The target is a DNA-binding transcriptional regulator of the MarR family from Streptomyces netropsis. The site is mostly helical and mixes hydrophobic patches with charged side chains, and the binder is a nanobody of 125 residues. The structures and their effects on binding are all a model's predictions, plausible but never measured.

Target sequence: MTTTATTAPANPDNTAVATQPIGYWSTATSKTVLQYIQSAMARLDITQPHWWVINHVNDSDEGLTRDELRVRLGVFVDNGQEMVGRAADGLLARGWLTADATGRLRLTDTGQEARGLIKERVDGLRAEIHEGIPDEEYVIALSVLQRMIRNVEAKAAQA

Starting binder: DVQLVESGGGSVQAGGSLRLSCAASGKSIPLMVMGWFRQAPGKEREGVAAGLPVLSKTYYADSVKGRFTVSLDNAENTVYLQMNSLKPEDTALYYCAAYELDDLSFTGLSALDYWGQGTQVTVSS

Predicted starting complex, target first:
Amino acid sequence: MTTTATTAPANPDNTAVATQPIGYWSTATSKTVLQYIQSAMARLDITQPHWWVINHVNDSDEGLTRDELRVRLGVFVDNGQEMVGRAADGLLARGWLTADATGRLRLTDTGQEARGLIKERVDGLRAEIHEGIPDEEYVIALSVLQRMIRNVEAKAAQA
Amino acid sequence: DVQLVESGGGSVQAGGSLRLSCAASGKSIPLMVMGWFRQAPGKEREGVAAGLPVLSKTYYADSVKGRFTVSLDNAENTVYLQMNSLKPEDTALYYCAAYELDDLSFTGLSALDYWGQGTQVTVSS
């Protein structure tokens, strides 16, 4: 004897999703999203390391050296030492960055203008990827992934 | 907020070893980039090494590759810098820093930097 008069919450049939493998979905999401972003940036004649360098330099009051950029960013990409350095050098060659006598990099006026145009497109990419996804759901999804990582690391430390 | 406390500095003869520690308190550090910087008197601060603990990714400046090793103890919320084969030019004030992971895909952030007070390393010939 079960009650059938209750107003059902949205998507009760999606509880079967809880049995699906996190490894598949996290890998598929990362690959699909990153490929989309990388393709869009390539049409703007930049890479993600270029974009990261532009923003870290823009957000620094005193500018950053190449070594500081490598420490900040090098862990996020394969061959990060090389890729971050090449990005900084390419931006210098384009005239988007300038270096002072101590090697600190800052955005030029041309670089600031380029950053504004790229940021407009990048903000649009985020909106496209997040379409129909409330911030609350996004926070839950990321929190769950982080908690799973911590659980696994705690178990591995006990072994 | 995050507080960083360095320890393990001191004086050592060339060829010796030291192990620096950076203990973090406050927010969980697994998704932060943990970096080591140093500044010798009269010189600009320079990057030494970094780690992203969750992905076991590391970076080393060319001047320290093969001599220095970054490691993490997630249970103690602590990052280590093992410094071997020390040279007089490694003499500096060593800082631990952390950069909060924000939005790697879009903004390329680090609006929130956390820095320790520094620990002195002196290498004599």
């Amino acid at each position: 004897m079960t009650t059938t008069a209750t107003t059902a919450p949205a998507n009760p049939d999606n509880t079967a999703v809880a049995t699906q493998p996190i490894g598949y979905w996290s890998t598929a999401t990362s690959k699909t999203v990153l490929q989309y972003i990388q393709s869009a940036m390539a049409r703007l004649d930049i890479t993600q390391p270029h974009w990261w360098v532009i923003n870290h330099v823009n957000d620094s009051d005193e500018g950053l050296t190449r070594d500081e950029l490598r420490v900040r960013l090098g862990v996020f990409v394969d061959n990060g030492q090389e890729m971050v350095g090449r990005a900084a050098d390419g931006l210098l060659a384009r005239g988007w960055l300038t270096a002072d006598a101590t090697g600190r990099l800052r955005l030029t006026d041309t670089g600031q203008e380029a950053r504004g145009l790229i940021k407009e497109r990048v903000d649009g990419l985020r909106a496209e990827i997040h379409e129909g996804i409330p911030d609350e759901e996004y926070v839950i999804a990321l929190s769950v992934l982080q908690r799973m990582i911590r659980n696994v690391e705690a178990k591995a430390a006990q072994a | 907020d995050v507080q960083l406390v360095e320890s393990g500095g001191g004086s050592v003869q060339a060829g010796g070893s030291l192990r620096l520690s950076c203990a973090a308190s406050g927010k969980s550090i697994p998704l932060m980039v943990m970096g080591w910087f140093r500044q010798a008197p009269g010189k600009e601060r320079e990057g030494v090494a970094a780690g992203l603990p969750v992905l076991s990714k590391t970076y080393y400046a060319d001047s320290v590759k093969g001599r220095f090793t970054v490691s993490l103890d997630n249970a103690e919320n602590t990052v280590y810098l093992q410094m071997n084969s020390l040279k007089p030019e490694d003499t500096a004030l060593y800082y631990c820093a952390a950069y909060e992971l924000d939005d790697l895909s879009f903004t390329g952030l680090s609006a929130l930097d956390y820095w320790g007070q520094g620990t002195q390393v002196t290498v004599s010939s």

Numbering runs sequentially along each chain and follows no antibody scheme. Each step mutates the template, meaning the best design so far.

We begin with S110D in CDR3, where the serine only grazes the target's His56 and Arg72. Within the binder, this change decreases predicted affinity. The aspartate lands near the target's Asp59, and the like charges probably repel.

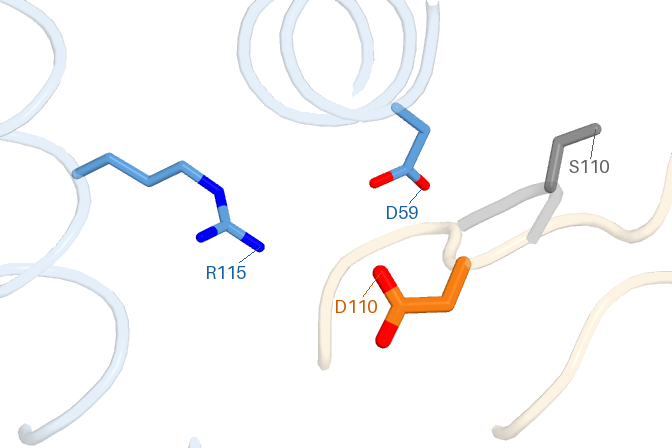
S110D near the target's Asp59 and Arg115, with the old side chain in gray, the new one in orange and target residues in blue. Here and below, any dashes link polar atoms that lie close in one sampled model; some don't hold up in repeat predictions, and the text doesn't count them.

F106P replaces a CDR3 ring that rests against the target's Ile37, Val122, Leu125, Arg126 and Ile129, and whose backbone hydrogen-bonds to Trp51. The F106P form is predicted to grip less tightly. Proline just brushes Val122 and loses the hydrogen bond, so it seems too small and constrained for this hydrophobic pocket.

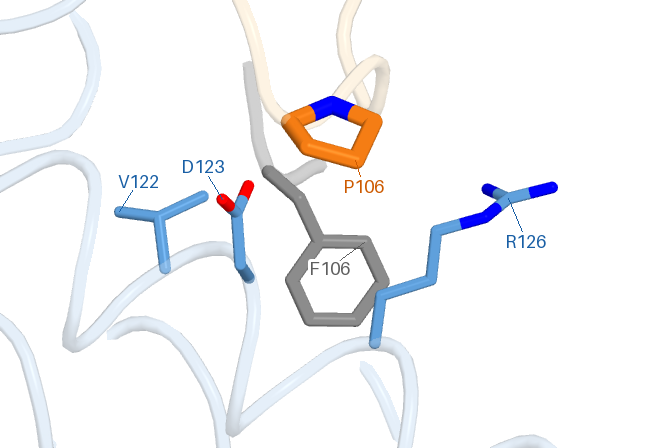
F106P with the target's Val122, Asp123 and Arg126.

L31A shortens a CDR1 leucine in slight contact with the target's Gln146. It has essentially no effect on modelled binding, so the template stays. Alanine makes no lasting contact, but the leucine apparently had little to lose.

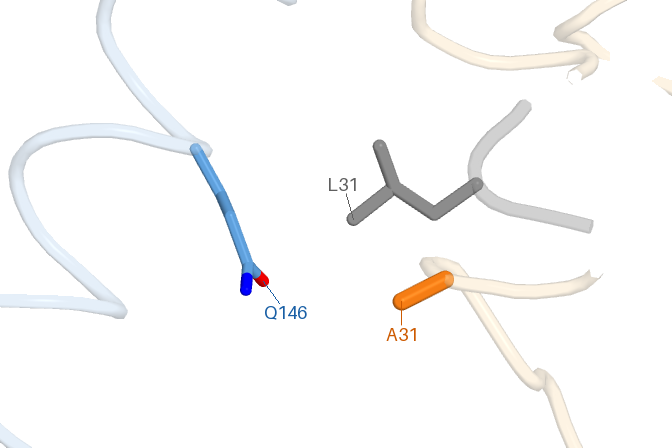
L31A with the target's Gln146.

S28A alters another CDR1 residue, one with no stable hold on the target. With this variant, the binder is expected to bind as before. Alanine finds no partner either, suggesting that the hydroxyl is dispensable.

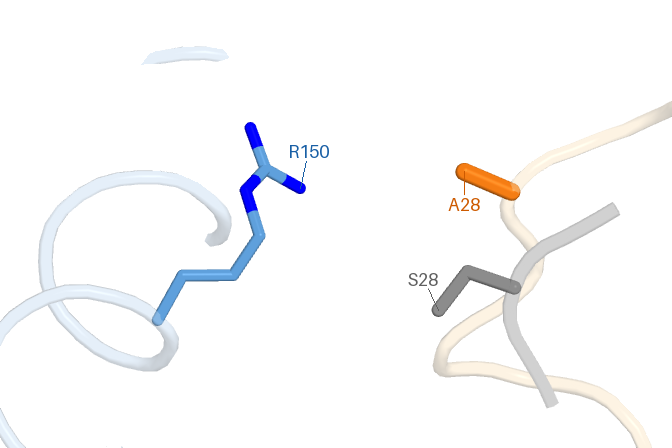
S28A with the target's Arg150.

In CDR2, Y59H replaces a tyrosine lying against the target's Arg70, Val71 and Gln81. The change lowers computed affinity. Histidine keeps the latter two contacts, adds Gly74 and trades packing on Arg70 for a hydrogen bond to its backbone. That bond may not repay the loss of the larger ring.

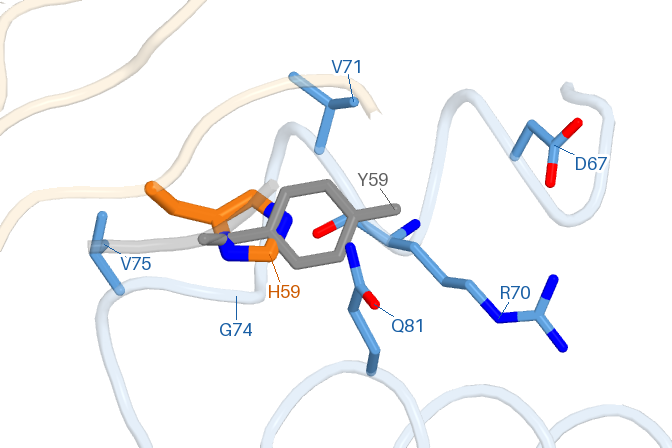
Y59H among the target's Arg70, Val71, Gly74 and Gln81.

F106W enlarges the ring in the pocket around the target's Ile37 and Leu125. This form is predicted to grip about as tightly, and the template keeps Phe106. Tryptophan retains only Ile37 of the old partners but gains the target's Val33 and Leu34, so one hydrophobic seat probably substitutes for another.

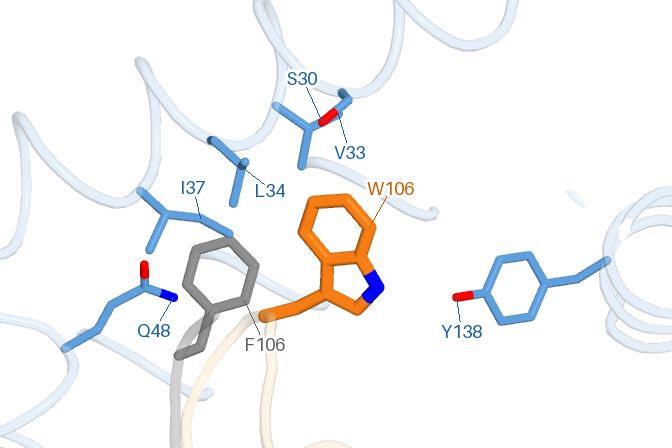
F106W with the target's Val33, Leu34 and Ile37.

L101Y changes a CDR3 leucine that touches the target's Phe76. It improves predicted binding and enters the template. Tyrosine keeps Phe76, reaches His56 and hydrogen-bonds to the backbone of Arg72. A ring tipped with a hydroxyl seems well suited to this partly aromatic, partly polar spot.

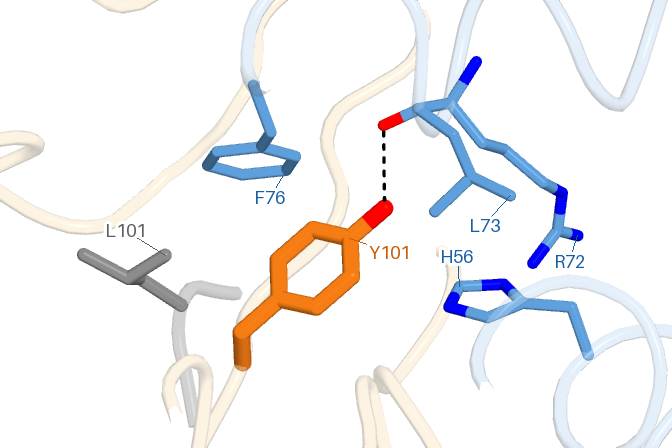
L101Y with the target's His56, Arg72 and Phe76.

P30F replaces a CDR1 proline that has no persistent target contact. Once it is adopted, the binder is expected to bind more tightly, and this becomes the template. Phenylalanine lies against the target's Ile149 and Glu153, probably burying surface that proline could not reach.

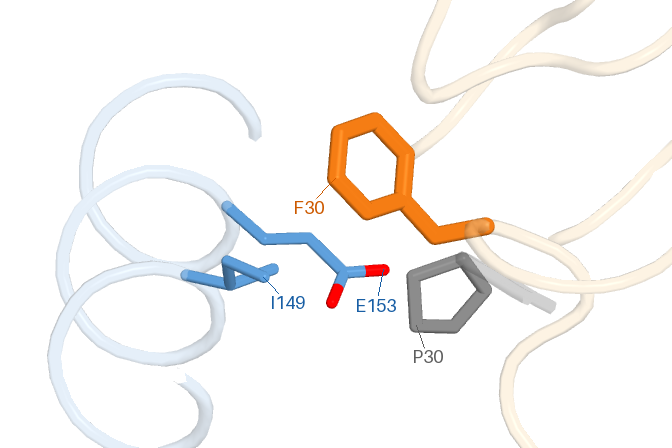
P30F with the target's Ile149 and Glu153.

D102K reverses a charge in CDR3, at a residue with no steady partner on the target. The change does not appreciably alter predicted affinity and is not kept. Lysine is equally unengaged, which may explain why the sign of the charge matters so little.

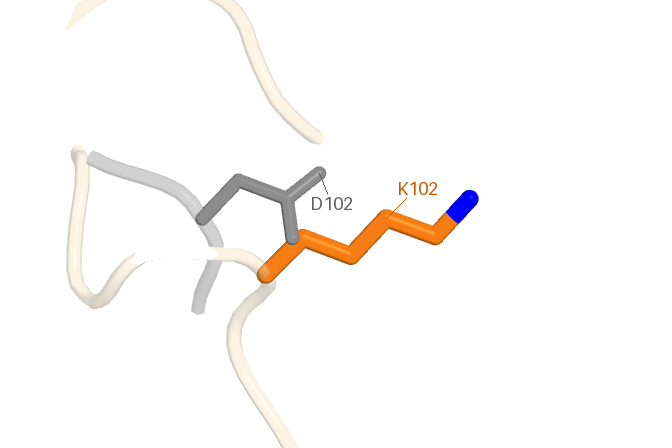
D102K, with no target residue close enough to draw.

K57R swaps a CDR2 lysine, which in this template rests on the target's Val75. The K57R form grips about as tightly in the model, and lysine stays. Arginine keeps that packing, hydrogen-bonds to the backbone of Val75 and Val77, and forms a salt bridge with Asp78. Lysine makes the same bridge in the starting design, so the two may be interchangeable.

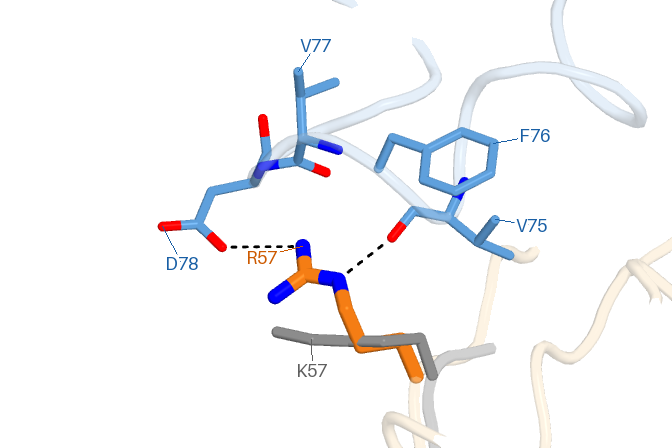
K57R with the target's Val75, Val77 and Asp78.

L109Q makes a CDR3 residue polar where it leans on the target's His56. It has no clear effect on computed binding and is set aside. Glutamine instead touches and hydrogen-bonds to the target's Asp59. Elsewhere some contacts form and others lapse, perhaps cancelling out.

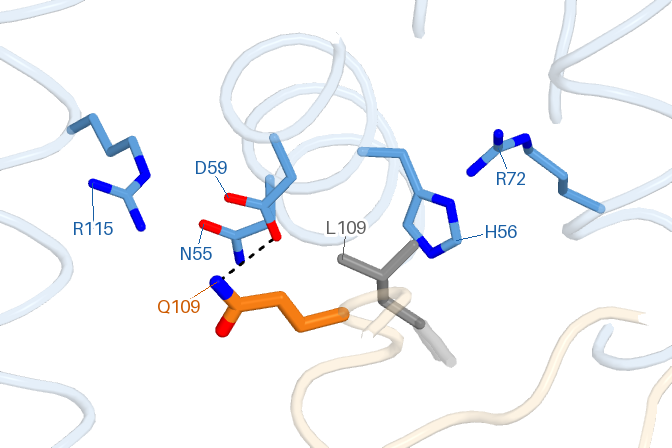
L109Q with the target's Asn55, His56 and Asp59.

G35F adds a ring at the end of CDR1, where glycine scarcely meets the target's Val71. With it, the binder is predicted to bind more loosely. Phenylalanine reaches the target's Arg72, but the pose shifts and the binder's Tyr101 loses the target's His56. There is probably too little room here for a ring.

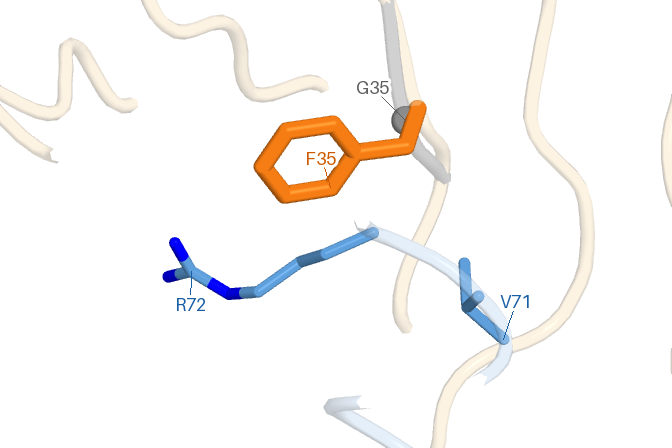
G35F with the target's Val71 and Arg72.

L109G removes the side chain that leans on the target's His56. Predicted affinity is about unchanged, and the template keeps leucine. Glycine only skims the target's Asn55, His56 and Asp59. Since glutamine is also tolerated, this side chain seems to contribute little.

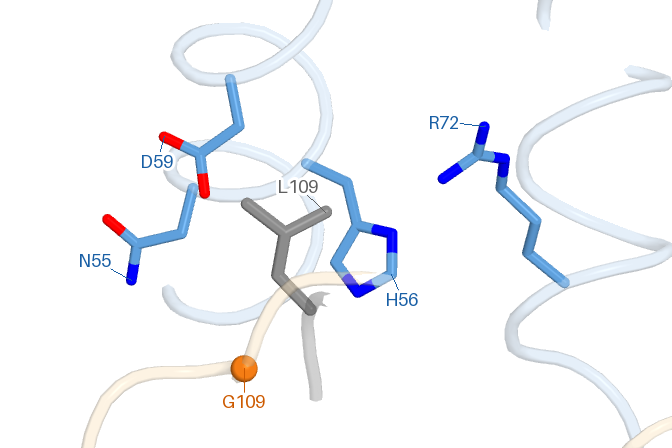
L109G with the target's Asn55, His56 and Asp59.

L31Y and S110V come together. In the template, Leu31 grazes the target's Ile149 and Ser110 has no steady contact. The double mutant is predicted to grip more tightly, and both mutations are carried forward. Tyr31 settles on Ile149 and Val110 on the target's His56, while the binder's Leu104 gains the target's Trp52. Added packing is a plausible cause, but neither mutation can be credited alone.

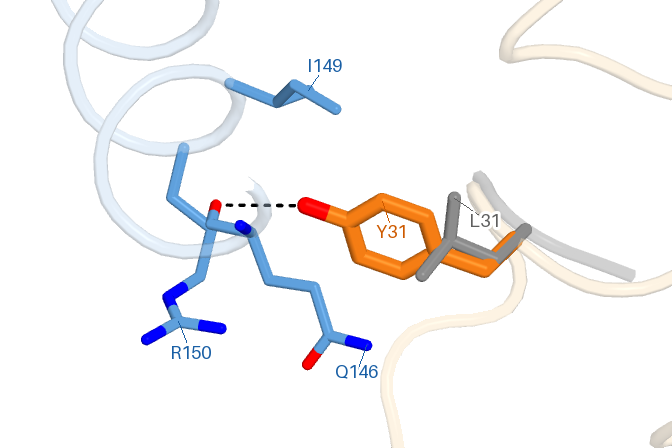
L31Y with the target's Gln146, Ile149 and Arg150.

A50G takes away a CDR2 methyl group that sits against the target's Val71. It weakens modelled binding. Glycine loses the contact, likely leaving a small gap and a more flexible backbone.

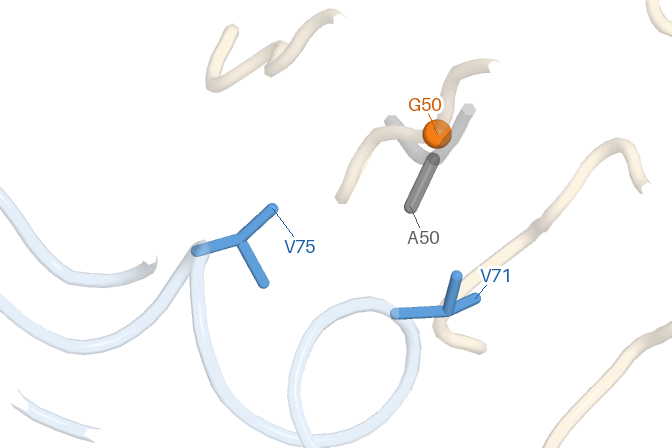
A50G with the target's Val71 and Val75.

The next step pairs G51K in CDR2 with Y99V in CDR3. Gly51 lightly touches the target's Val75, and Tyr99 lies on its Arg72. This variant is expected to bind far more loosely. Lys51 finds no stable partner and Val99 still meets Arg72, so the contacts hardly explain so large a drop. Lysine may strain a spot shaped for glycine, or the ring may be missed, but the two effects cannot be separated.

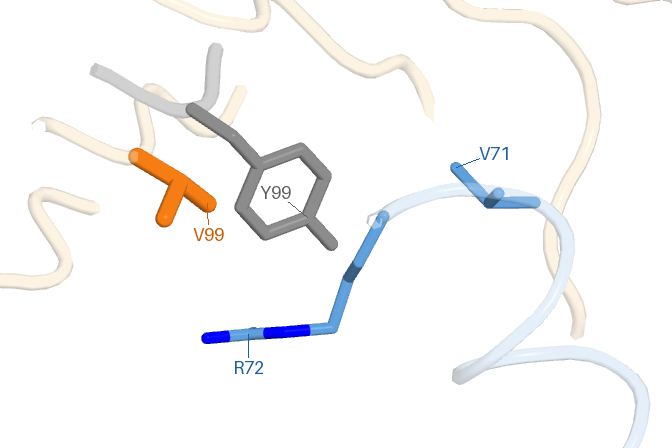
Y99V with the target's Val71 and Arg72.

Y31G and Y99L replace two tyrosines, which rest on the target's Ile149 and Arg72 respectively. Together they decrease predicted affinity. Gly31 loses its contact, Leu99 keeps Arg72, and Leu109 takes over the target's His56 from Val110. Lost aromatic surface is a likely reason, though either position could be responsible.

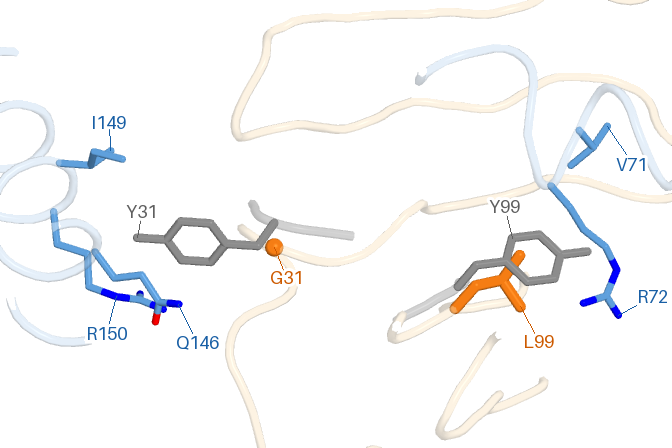
Y31G and Y99L with the target's Arg72, Gln146 and Ile149.

K57Y replaces the lysine that rests on the target's Val75 and, in this template, pairs with its Asp78. The K57Y form is predicted to grip less tightly. Tyrosine keeps Val75 but cannot make the salt bridge, and several CDR3 contacts also fade. Since arginine is tolerated, the positive charge is probably what counts.

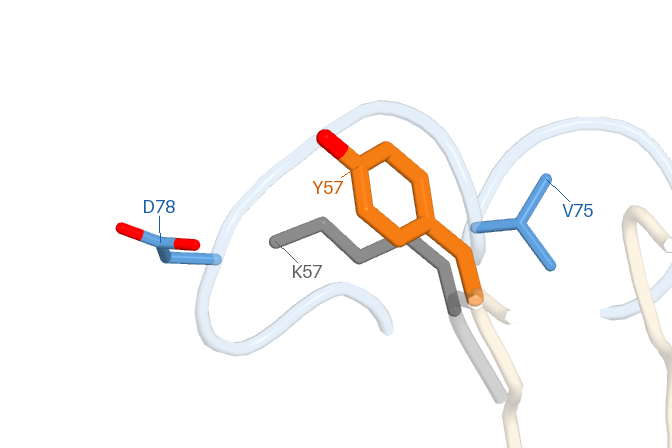
K57Y with the target's Val75 and Asp78.

The best design overall carries P30F, L31Y, L101Y and S110V. It is predicted to bind far better than the starting nanobody, and its interface is modelled with confidence.

Final binder: DVQLVESGGGSVQAGGSLRLSCAASGKSIFYMVMGWFRQAPGKEREGVAAGLPVLSKTYYADSVKGRFTVSLDNAENTVYLQMNSLKPEDTALYYCAAYEYDDLSFTGLVALDYWGQGTQVTVSS

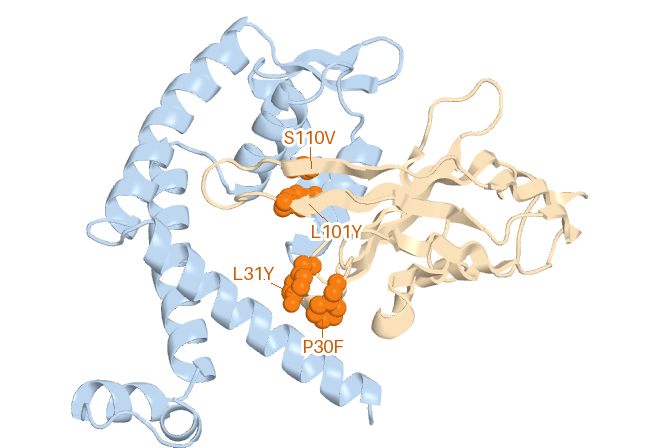
The final complex, with the target in pale blue, the binder in pale orange and the mutated side chains as orange spheres.

For this target, the predictions favor aromatic side chains spread across several patches. Binder position 106 needs a large ring, phenylalanine or tryptophan, near the target's Ile37. Tyrosine suits position 101, between the target's His56 and Phe76, and position 59, against its Arg70, Val71 and Gln81. Phenylalanine at 30 extends the interface to the target's Ile149. The binder's Tyr31 and Val110 are favored as a pair, and Tyr99 is worth keeping, although it is only ever changed in combination.

The predictions also favor a positive charge at binder position 57, facing the target's Asp78, and small residues beside its Val71: alanine at 50 and glycine at 35. Binder positions 28, 102 and 109 tolerate the substitutions tried. The changes to avoid are an acid at 110 near the target's Asp59, proline at 106, histidine at 59, tyrosine at 57, glycine at 50, a bulky ring at 35, and the pairings of G51K with Y99V and Y31G with Y99L.